Side-chain changes in a minibinder against a LuxR-family response regulator

The surface covered by this binder was made of a helix near the target's N-terminus, the loop leading into it, and a neighbouring loop and helix from further along the chain. It mixed hydrophobic side chains with several charged ones. The target was a two-component transcriptional response regulator of the LuxR family from Actinomycetes, possibly just one domain of it, and the binder was a 94-residue minibinder. Every structure and every effect on binding described here was computed rather than measured.

Target sequence: METIKLLLVDDHPVVREGLAGMLAGQPDFDVVATAKDGAEAVQLDAAHTPDVILMDLRMPGMDGVTAIGEIKRKRPFANILVLTTYDSDADILRAIEAGATGYLLKDTPREELYRAIRAAANGESVLAPAVAARLMTRVRAPAEEKPHCP

Starting binder sequence: RREAVDEFLENFYDRLQEYRDDLTPDDVDDIASSLLSDAEANNSSSPSLDLLRDVAEGFRELFPFFFDDGDASADDLREFVDFMRDVALRLVDA

In silico complex, binder last:
């Protein structure tokens, strides 16, 4: 019986501990490490080679997008699932371009989060419906000229 | 200290119980802010206030994982508060 090794990255200490406890309650999950910022995430990824990394994007110091890029440079097949409170088009695109495997919001129900982790461990891409809709709109309008002057 | 965390979270549970017929996420935010404001007004320890602030913020961020829209029973609320207590006490001991 195999477990999914998880690295959890979040700068808020209570959220980080709470998510770790929540995930550890699942019989097929093993939270092997937690990180408080992107630099720590890069180091712990190298040390533990987790199956899925849950990455918050907005952190002081090295942010999550930079950490995704560094991790993917060293481990091109790393499965990185973004879990964050914000979903601006720019943040979503930056994360995907950096190599994120999926993108979820923190208001996702627990069972959907668990399903997404399992899918990511199998190399499947997972996007919250709201995130997918934002990306689909962007794909359908690639040649926009919009002179938005301040 | 552990006693401050236990007291804060029991007060949180008591306040949540008062709202049970019409509890909303905004009510959770209001309760957290009110209890934190009371603790700040009686400020005798800066490190305890930092932890209580983190606990209140954690409550707000973690609440949606545990509660779908609508019905939260008193037992469900107790389970969440006990979960939060366990998390907070691990941080006190760290």
């Amino acid at each position: 019986m195999e477990t999914i090794k998880l690295l959890l990255v979040d700068d808020h200490p209570v959220v980080r501990e709470g998510l770790a406890g929540m995930l550890a309650g699942q019989p097929d999950f093993d939270v092997v490490a937690t990180a408080k910022d992107g630099a720590e995430a890069v180091q712990l990824d190298a040390a533990h080679t987790p199956d899925v990394i849950l990455m918050d994007l907005r952190m002081p110091g090295m942010d999550g997008v930079t950490a995704i890029g560094e991790i993917k440079r060293k481990r091109p097949f790393a499965n990185i699932l973004v879990l964050t409170t914000y979903d601006s088009d720019a943040d979503i695109l930056r994360a995907i371009e950096a190599g994120a495997t999926g993108y979820l919001l923190k208001d996702t129900p627990r069972e959907e989060l668990y399903r997404a982790i399992r899918a990511a461990a199998n190399g499947e891409s997972v996007l919250a419906p709201a995130v997918a809709a934002r990306l689909m709109t962007r794909v359908r309008a690639p040649a926009e000229e919009k002179p938005h002057c301040p | 200290r552990r006693e401050a965390v236990d007291e804060f979270l029991e007060n949180f549970y008591d306040r949540l119980q008062e709202y049970r017929d019409d509890l909303t996420p905004d009510d959770v935010d209001d309760i957290a802010s009110s209890l934190l404001s009371d603790a700040e007004a009686n400020n005798s320890s800066s490190p305890s206030l930092d932890l209580l602030r983190d606990v209140a913020e954690g409550f707000r961020e973690l609440f949606p994982f545990f509660f779908d829209d609508g019905d939260a029973s008193a037992d469900d609320l107790r389970e969440f508060v006990d979960f939060m207590r366990d998390v907070a006490l691990r941080l006190v001991d760290a």

The starting binder met the target with its third and fourth helices. On helix 3, Asp54 and Glu57 lay against target His12, and Glu61 formed a salt bridge with target Lys106. Leu62, Phe65 and Phe66 covered a patch including target Val15, Leu19 and Met22. On helix 4, Phe83, Val87, Arg90 and Leu91 ran along the target from Pro13 to Gly18. Each mutant was made from the working design, meaning the best so far, and compared with it. All substitutions were in the binder.

The first mutant combined Phe65→Tyr, Asp68→Ser and Val87→Arg, and its predicted interaction lost strength against the working design. Phe65 had sat among target Leu19, Met22, Leu83, Lys106, Arg110 and Leu113. Tyrosine hydrogen-bonded to the Lys106 backbone but no longer touched Leu83. In a binder loop, Ser68 rested on target Pro109, which aspartate had only grazed. Arg87 gained a salt bridge with target Glu17 and gave up valine's contact with Val14, while binder Glu57 lost its hydrogen bond to target His12. The new polar contacts may not have repaid the lost packing, though no single substitution could be blamed.

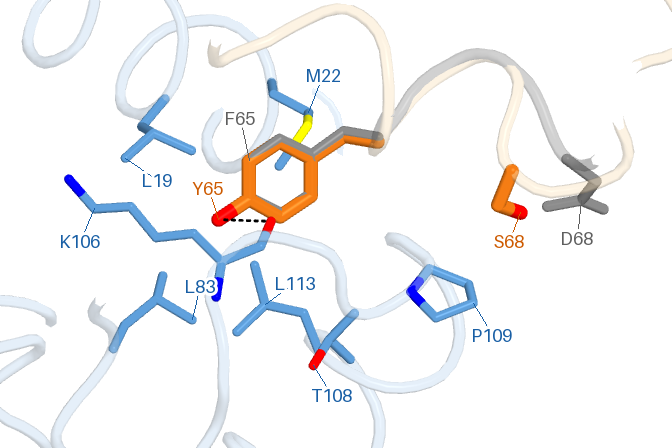
Phe65→Tyr and Asp68→Ser near target Leu19, Met22, Leu83, Lys106 and Pro109, with old side chains in gray, new ones in orange and target residues in blue. Each close-up shows one of several predicted models, with close polar atoms joined by dashes; some don't hold up in repeat predictions, and the text doesn't count them.

Our model estimated that Phe66→Asp with Phe83→Ser greatly diminished binding. Phe66 had packed against target Met22 and Arg110, whereas aspartate offered only a salt bridge to Arg110. Phe83 had covered target Gly18, and serine made no lasting contact. Binder Val87 also came away from Gly18, and Leu91 from target Glu17. Two large rings had become small polar groups, and an exposed salt bridge was probably poor compensation for the surface they had buried.

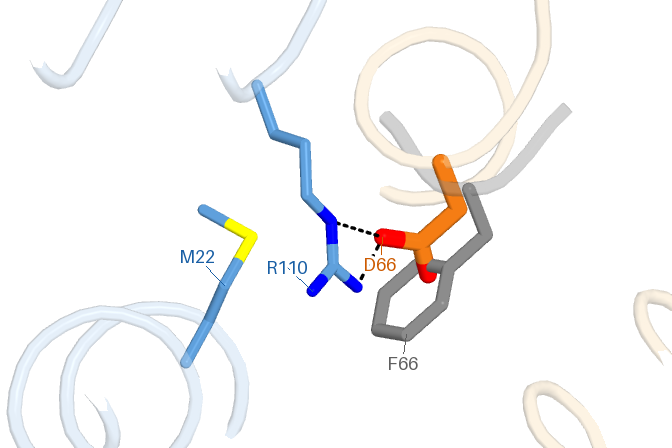
Phe66→Asp beside target Met22 and Arg110.

With Glu61→Lys and Arg90→Leu, the binder was expected to bind the target less strongly. Reversing the charge at 61 traded the salt bridge with target Lys106 for bridges with target Asp10 and Asp56, keeping contact with Val15 and adding Thr85. Leu90 made no stable contact where arginine had paired with target Glu17. Binder Glu57, Leu62 and Phe65 each lost an interaction as well. Lysine had found partners, so the cost may have come from disturbing its neighbours or from removing Arg90.

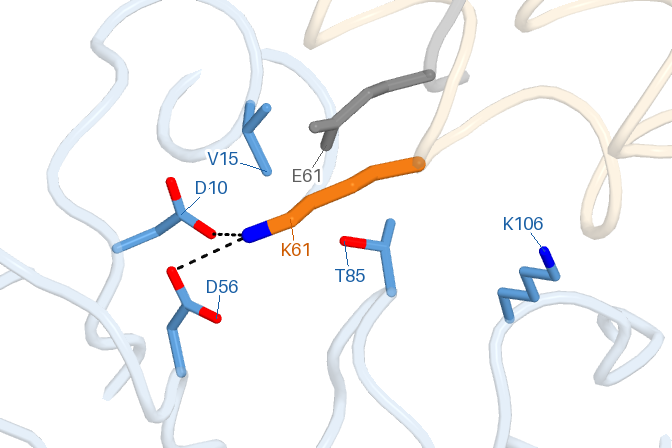
Glu61→Lys among target Asp10, Val15, Asp56, Thr85 and Lys106.

The computed binding call for Pro64→Ser with Leu91→Arg was a loss. Serine lay against target Asp107 much as proline had. The visible change was on helix 4, where Leu91 had touched target Pro13, Val14 and Glu17, and arginine reached only Pro13. It formed no salt bridge despite the nearby glutamate. That suggested a spot suited to nonpolar packing, although the serine could have contributed.

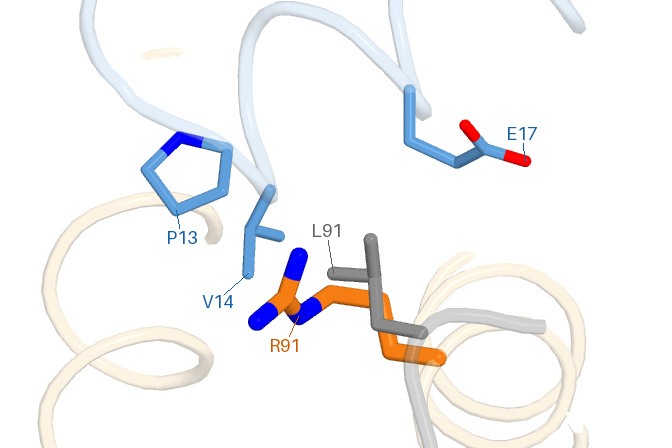
Leu91→Arg next to target Pro13, Val14 and Glu17.

The predicted grip of the mutant carrying Glu57→Gln, Leu62→Val and Phe65→Leu loosened sharply. It could not be placed on the target with confidence, so there were no new contacts to read. Originally, Glu57 had hydrogen-bonded to target His12, Leu62 had lain on target Val15, Gly18 and Leu19, and Phe65 had filled the adjoining pocket. The substitutions looked conservative, but shrinking two neighbouring hydrophobic residues may have left the centre of the interface underfilled.

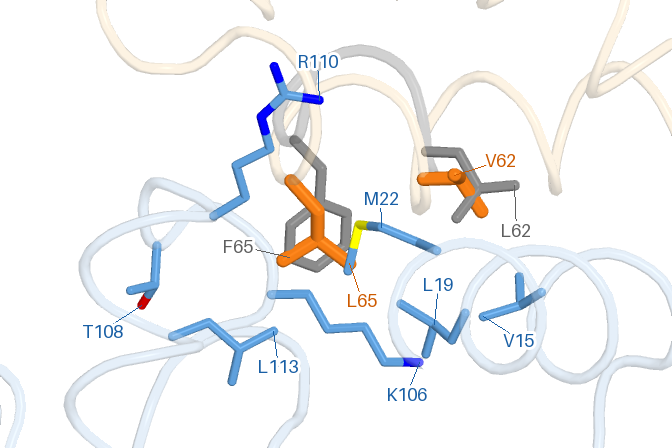
Phe65→Leu and Leu62→Val with target Val15, Leu19, Met22, Lys106, Arg110 and Leu113.

Modelled in complex with the target, the Ser45→Asn, Asp54→Glu and Val87→Ala mutant was seemingly a weaker binder. Position 45, in a loop, stayed out of the interface. Glu54 kept aspartate's contact with target Pro13 but not with His12. Ala87 touched only target Glu17, where valine had also reached Val14 and Gly18. Glycine leaves a hollow on a helix surface, and alanine was probably too small to fill it.

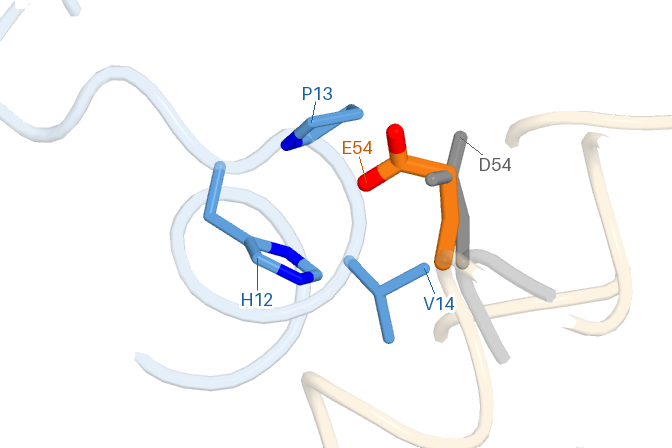
Asp54→Glu near target His12, Pro13 and Val14.

The modelled interaction of the Glu61→Arg and Leu62→Lys mutant lost a great deal of strength against the working design. No reliable bound arrangement emerged. The substitutions removed the acidic partner of target Lys106 and put a charge where leucine had covered target Val15, Gly18 and Leu19. Burying lysine on such a nonpolar surface is usually costly, which offered a plausible but unisolated explanation.

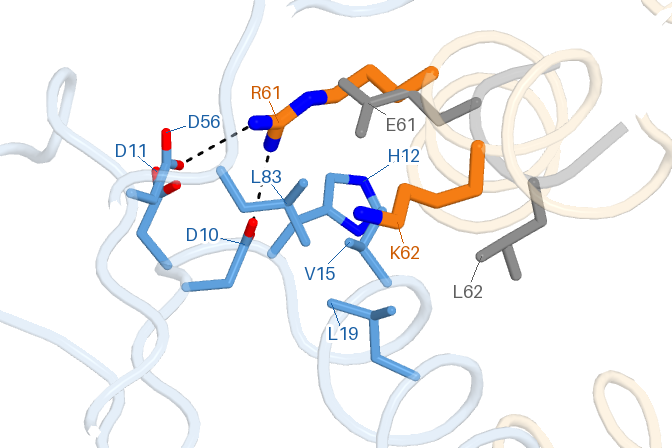
Leu62→Lys and Glu61→Arg with target Asp10, His12, Val15, Leu19 and Asp56.

Our model estimated that Asp54→Leu with Leu91→Val boosted binding. Leu54 packed on target His12 and Pro13, as aspartate had, and Val91 kept leucine's contacts with target Pro13, Val14 and Glu17. The unchanged partners did not explain the gain. Leucine may have been easier to bury against those two rings than a carboxylate, or valine may have fitted more snugly. Both substitutions were carried into the new working design.

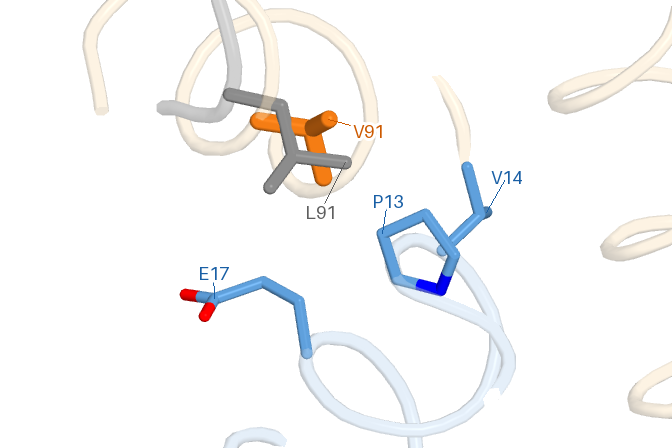
Leu91→Val against target Pro13, Val14 and Glu17.

Given Asn42→Asp and Pro64→Gly, the binder was predicted to bind about as strongly as before. Position 42, on helix 2, had no persistent target contact in either form. Pro64 had rested on target Asp107, while glycine only brushed the loop from Lys106 to Pro109. The proline contact therefore seemed to matter little, and the working design stayed as it was.

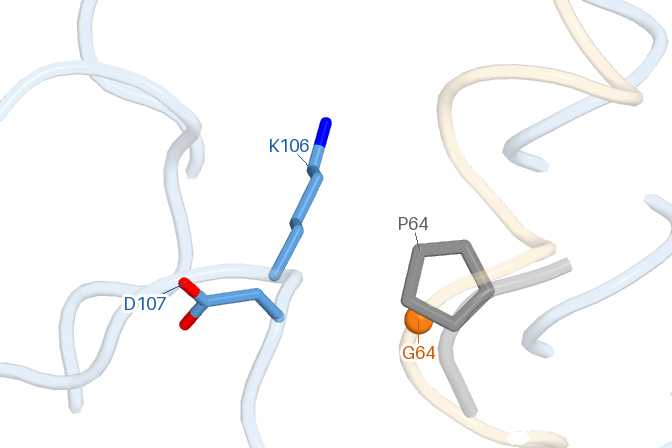
Pro64→Gly beside target Lys106 and Asp107.

The computed call for Leu62→Trp with Arg90→His was a large loss. The model found no convincing way to seat this mutant. Tryptophan is hydrophobic, but it may have been too bulky for leucine's place against target Val15, Gly18 and Leu19. Histidine, shorter and mostly uncharged, was also unlikely to reproduce Arg90's packing and salt bridge with target Glu17.

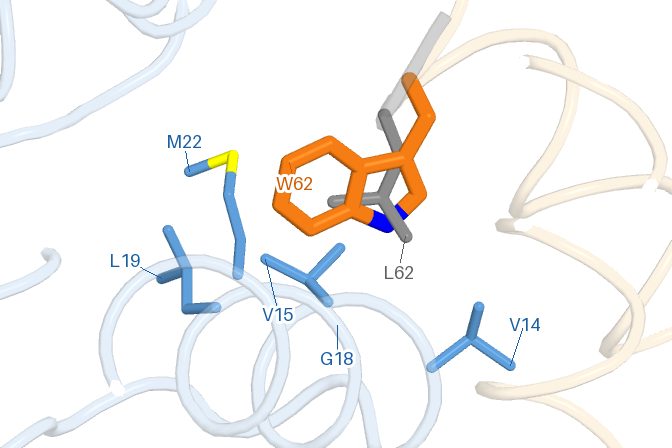
Leu62→Trp with target Val14, Val15, Gly18, Leu19 and Met22.

With Val28→Ala, Leu54→Met and Pro64→Gly, the modelled grip on the target loosened. Met54 kept leucine's packing on target His12 and Pro13 and showed a backbone hydrogen bond to His12. Gly64 again skimmed the target loop. Binder Glu79 gained a salt bridge with target Arg110 and Glu61 added packing on Lys106, but Leu62 lost target Leu19. That loss may have mattered, or Ala28, away from the target on helix 2, may have weakened the binder's own fold. The contacts did not settle it.

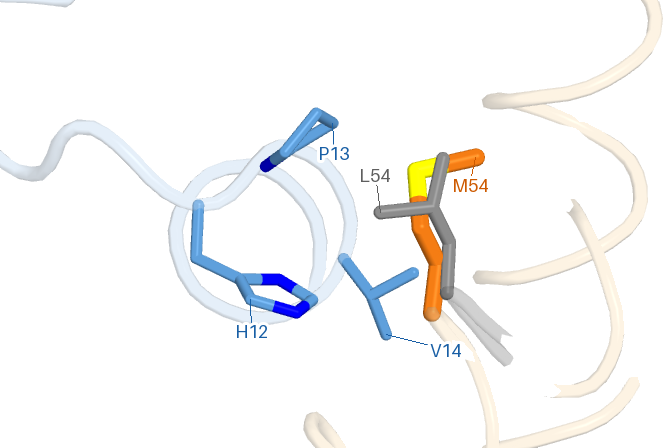
Leu54→Met near target His12, Pro13 and Val14.

The Phe65→His and Phe66→Gln mutant, modelled with the target, appeared to be a far weaker binder. His65 hydrogen-bonded to the backbone of target Lys106, Thr108 and Arg110, but lost phenylalanine's packing on Leu19, Leu83, Arg110 and Leu113. Gln66 hydrogen-bonded to target Arg110 and no longer covered Met22. As with the earlier tyrosine and aspartate, extra polar bonds apparently could not replace nonpolar burial here.

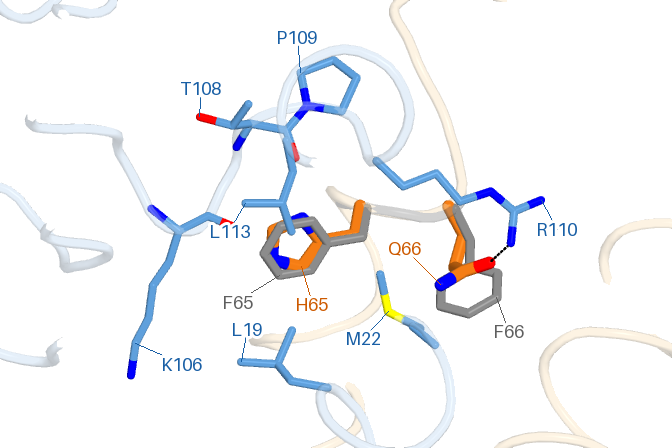
Phe65→His and Phe66→Gln among target Leu19, Met22, Lys106, Thr108, Arg110 and Leu113.

The predicted interaction of the Pro64→Gly, Leu89→Phe and Ala94→Gln mutant gained strength over the working design. At the binder's C-terminus, Gln94 hydrogen-bonded to target Glu17, where alanine had made no steady contact. Position 89 on helix 4 did not engage the target before or after, so any effect was presumably within the binder. Gly64 once more exchanged packing on target Asp107 for light contact with its loop. Since glycine had already appeared in a neutral and a weaker mutant, the glutamine was an attractive explanation, though it was not tested alone. All three were carried forward.

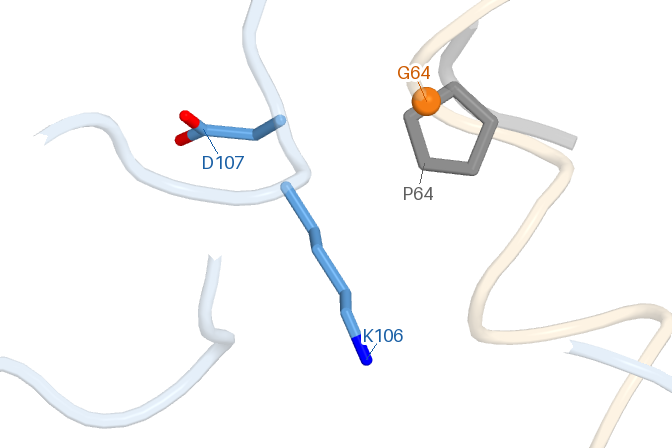
Pro64→Gly alongside target Lys106 and Asp107.

Our model estimated that Leu54→Glu, Met84→Ala and Val87→Ala together diminished binding. Glu54 kept the packing on target His12 and Pro13 and the backbone hydrogen bond to His12 that Leu54 by now also showed, but it brought a charge back to that spot. On helix 4, Ala84 lost methionine's faint touch on target Val14, and Ala87 again let go of Val14 and Gly18. Thinner hydrophobic cover was a likely cause, although Glu54 and Ala87 had only appeared together and could not be separated.

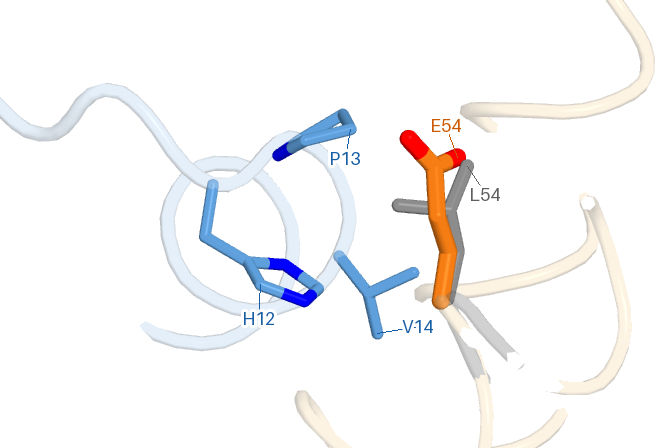
Leu54→Glu beside target His12, Pro13 and Val14.

Changed by Leu62→Ala, Phe65→Tyr and Val91→Ile, the binder was expected to bind much less strongly. Its position on the target was too uncertain to assign contacts. Alanine removed most of the side chain that had covered target Val15, Gly18 and Leu19, tyrosine added a hydroxyl in Phe65's largely nonpolar pocket, and isoleucine enlarged the residue facing target Pro13, Val14 and Glu17. Tyr65 had allowed a defined complex earlier, so suspicion fell mainly on Ala62.

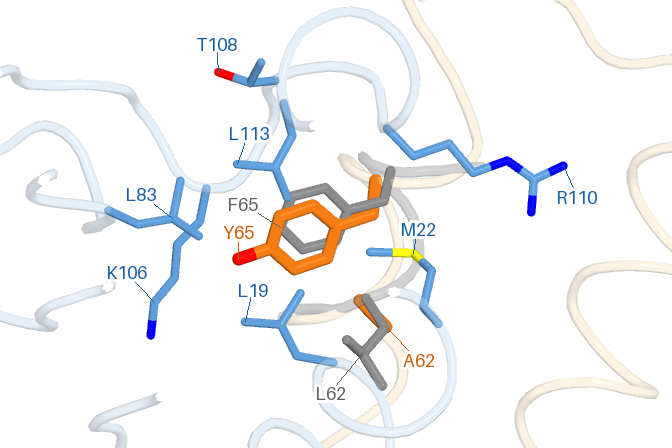
Phe65→Tyr and Leu62→Ala with target Leu19, Met22, Leu83, Lys106, Arg110 and Leu113.

The best design overall carried Asp54→Leu, Pro64→Gly, Leu89→Phe, Leu91→Val and Ala94→Gln. It was predicted to bind far better than the starting design, with a confidently modelled interface.

Final binder sequence: RREAVDEFLENFYDRLQEYRDDLTPDDVDDIASSLLSDAEANNSSSPSLDLLRLVAEGFRELFGFFFDDGDASADDLREFVDFMRDVAFRVVDQ

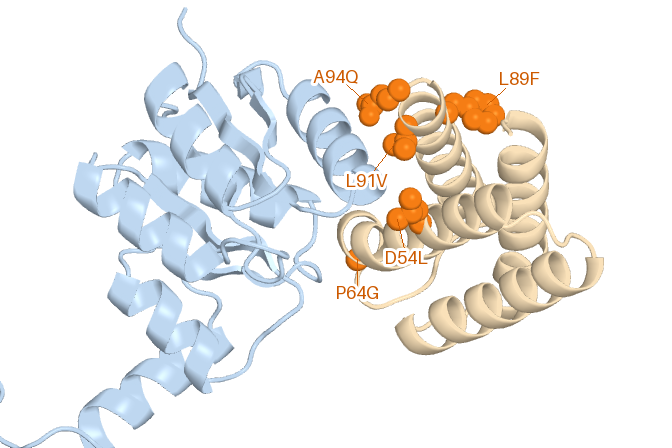
The whole final complex, with the target in pale blue, the binder in pale orange and side chains that differ from the start as orange spheres.

For this target, the predictions favored a hydrophobic centre: Leu62 on target Val15, Gly18 and Leu19, Phe65 in the pocket lined by target Leu19, Met22, Leu83 and Leu113, and Phe66 and Phe83 around target Met22. Every mutant that replaced Leu62, whether with something smaller, larger or charged, failed to give a confident complex, although each carried other changes too. Toward target His12, Pro13 and Val14, the favored side chains were aliphatic, with leucine at binder position 54 and valines at 87 and 91.

Around that centre, the predictions favored keeping polar partners in place: binder Glu57 for target His12, Glu61 for target Lys106 despite the like charge of nearby Asp10, and Arg90 and Gln94 for target Glu17. Position 64 accepted proline or glycine. The changes to avoid were polar replacements for the interface phenylalanines, alanine at 87, arginine at 87 or 91, and a positive charge at 61. New salt bridges and hydrogen bonds that came at the expense of hydrophobic packing repeatedly accompanied weaker predicted binding.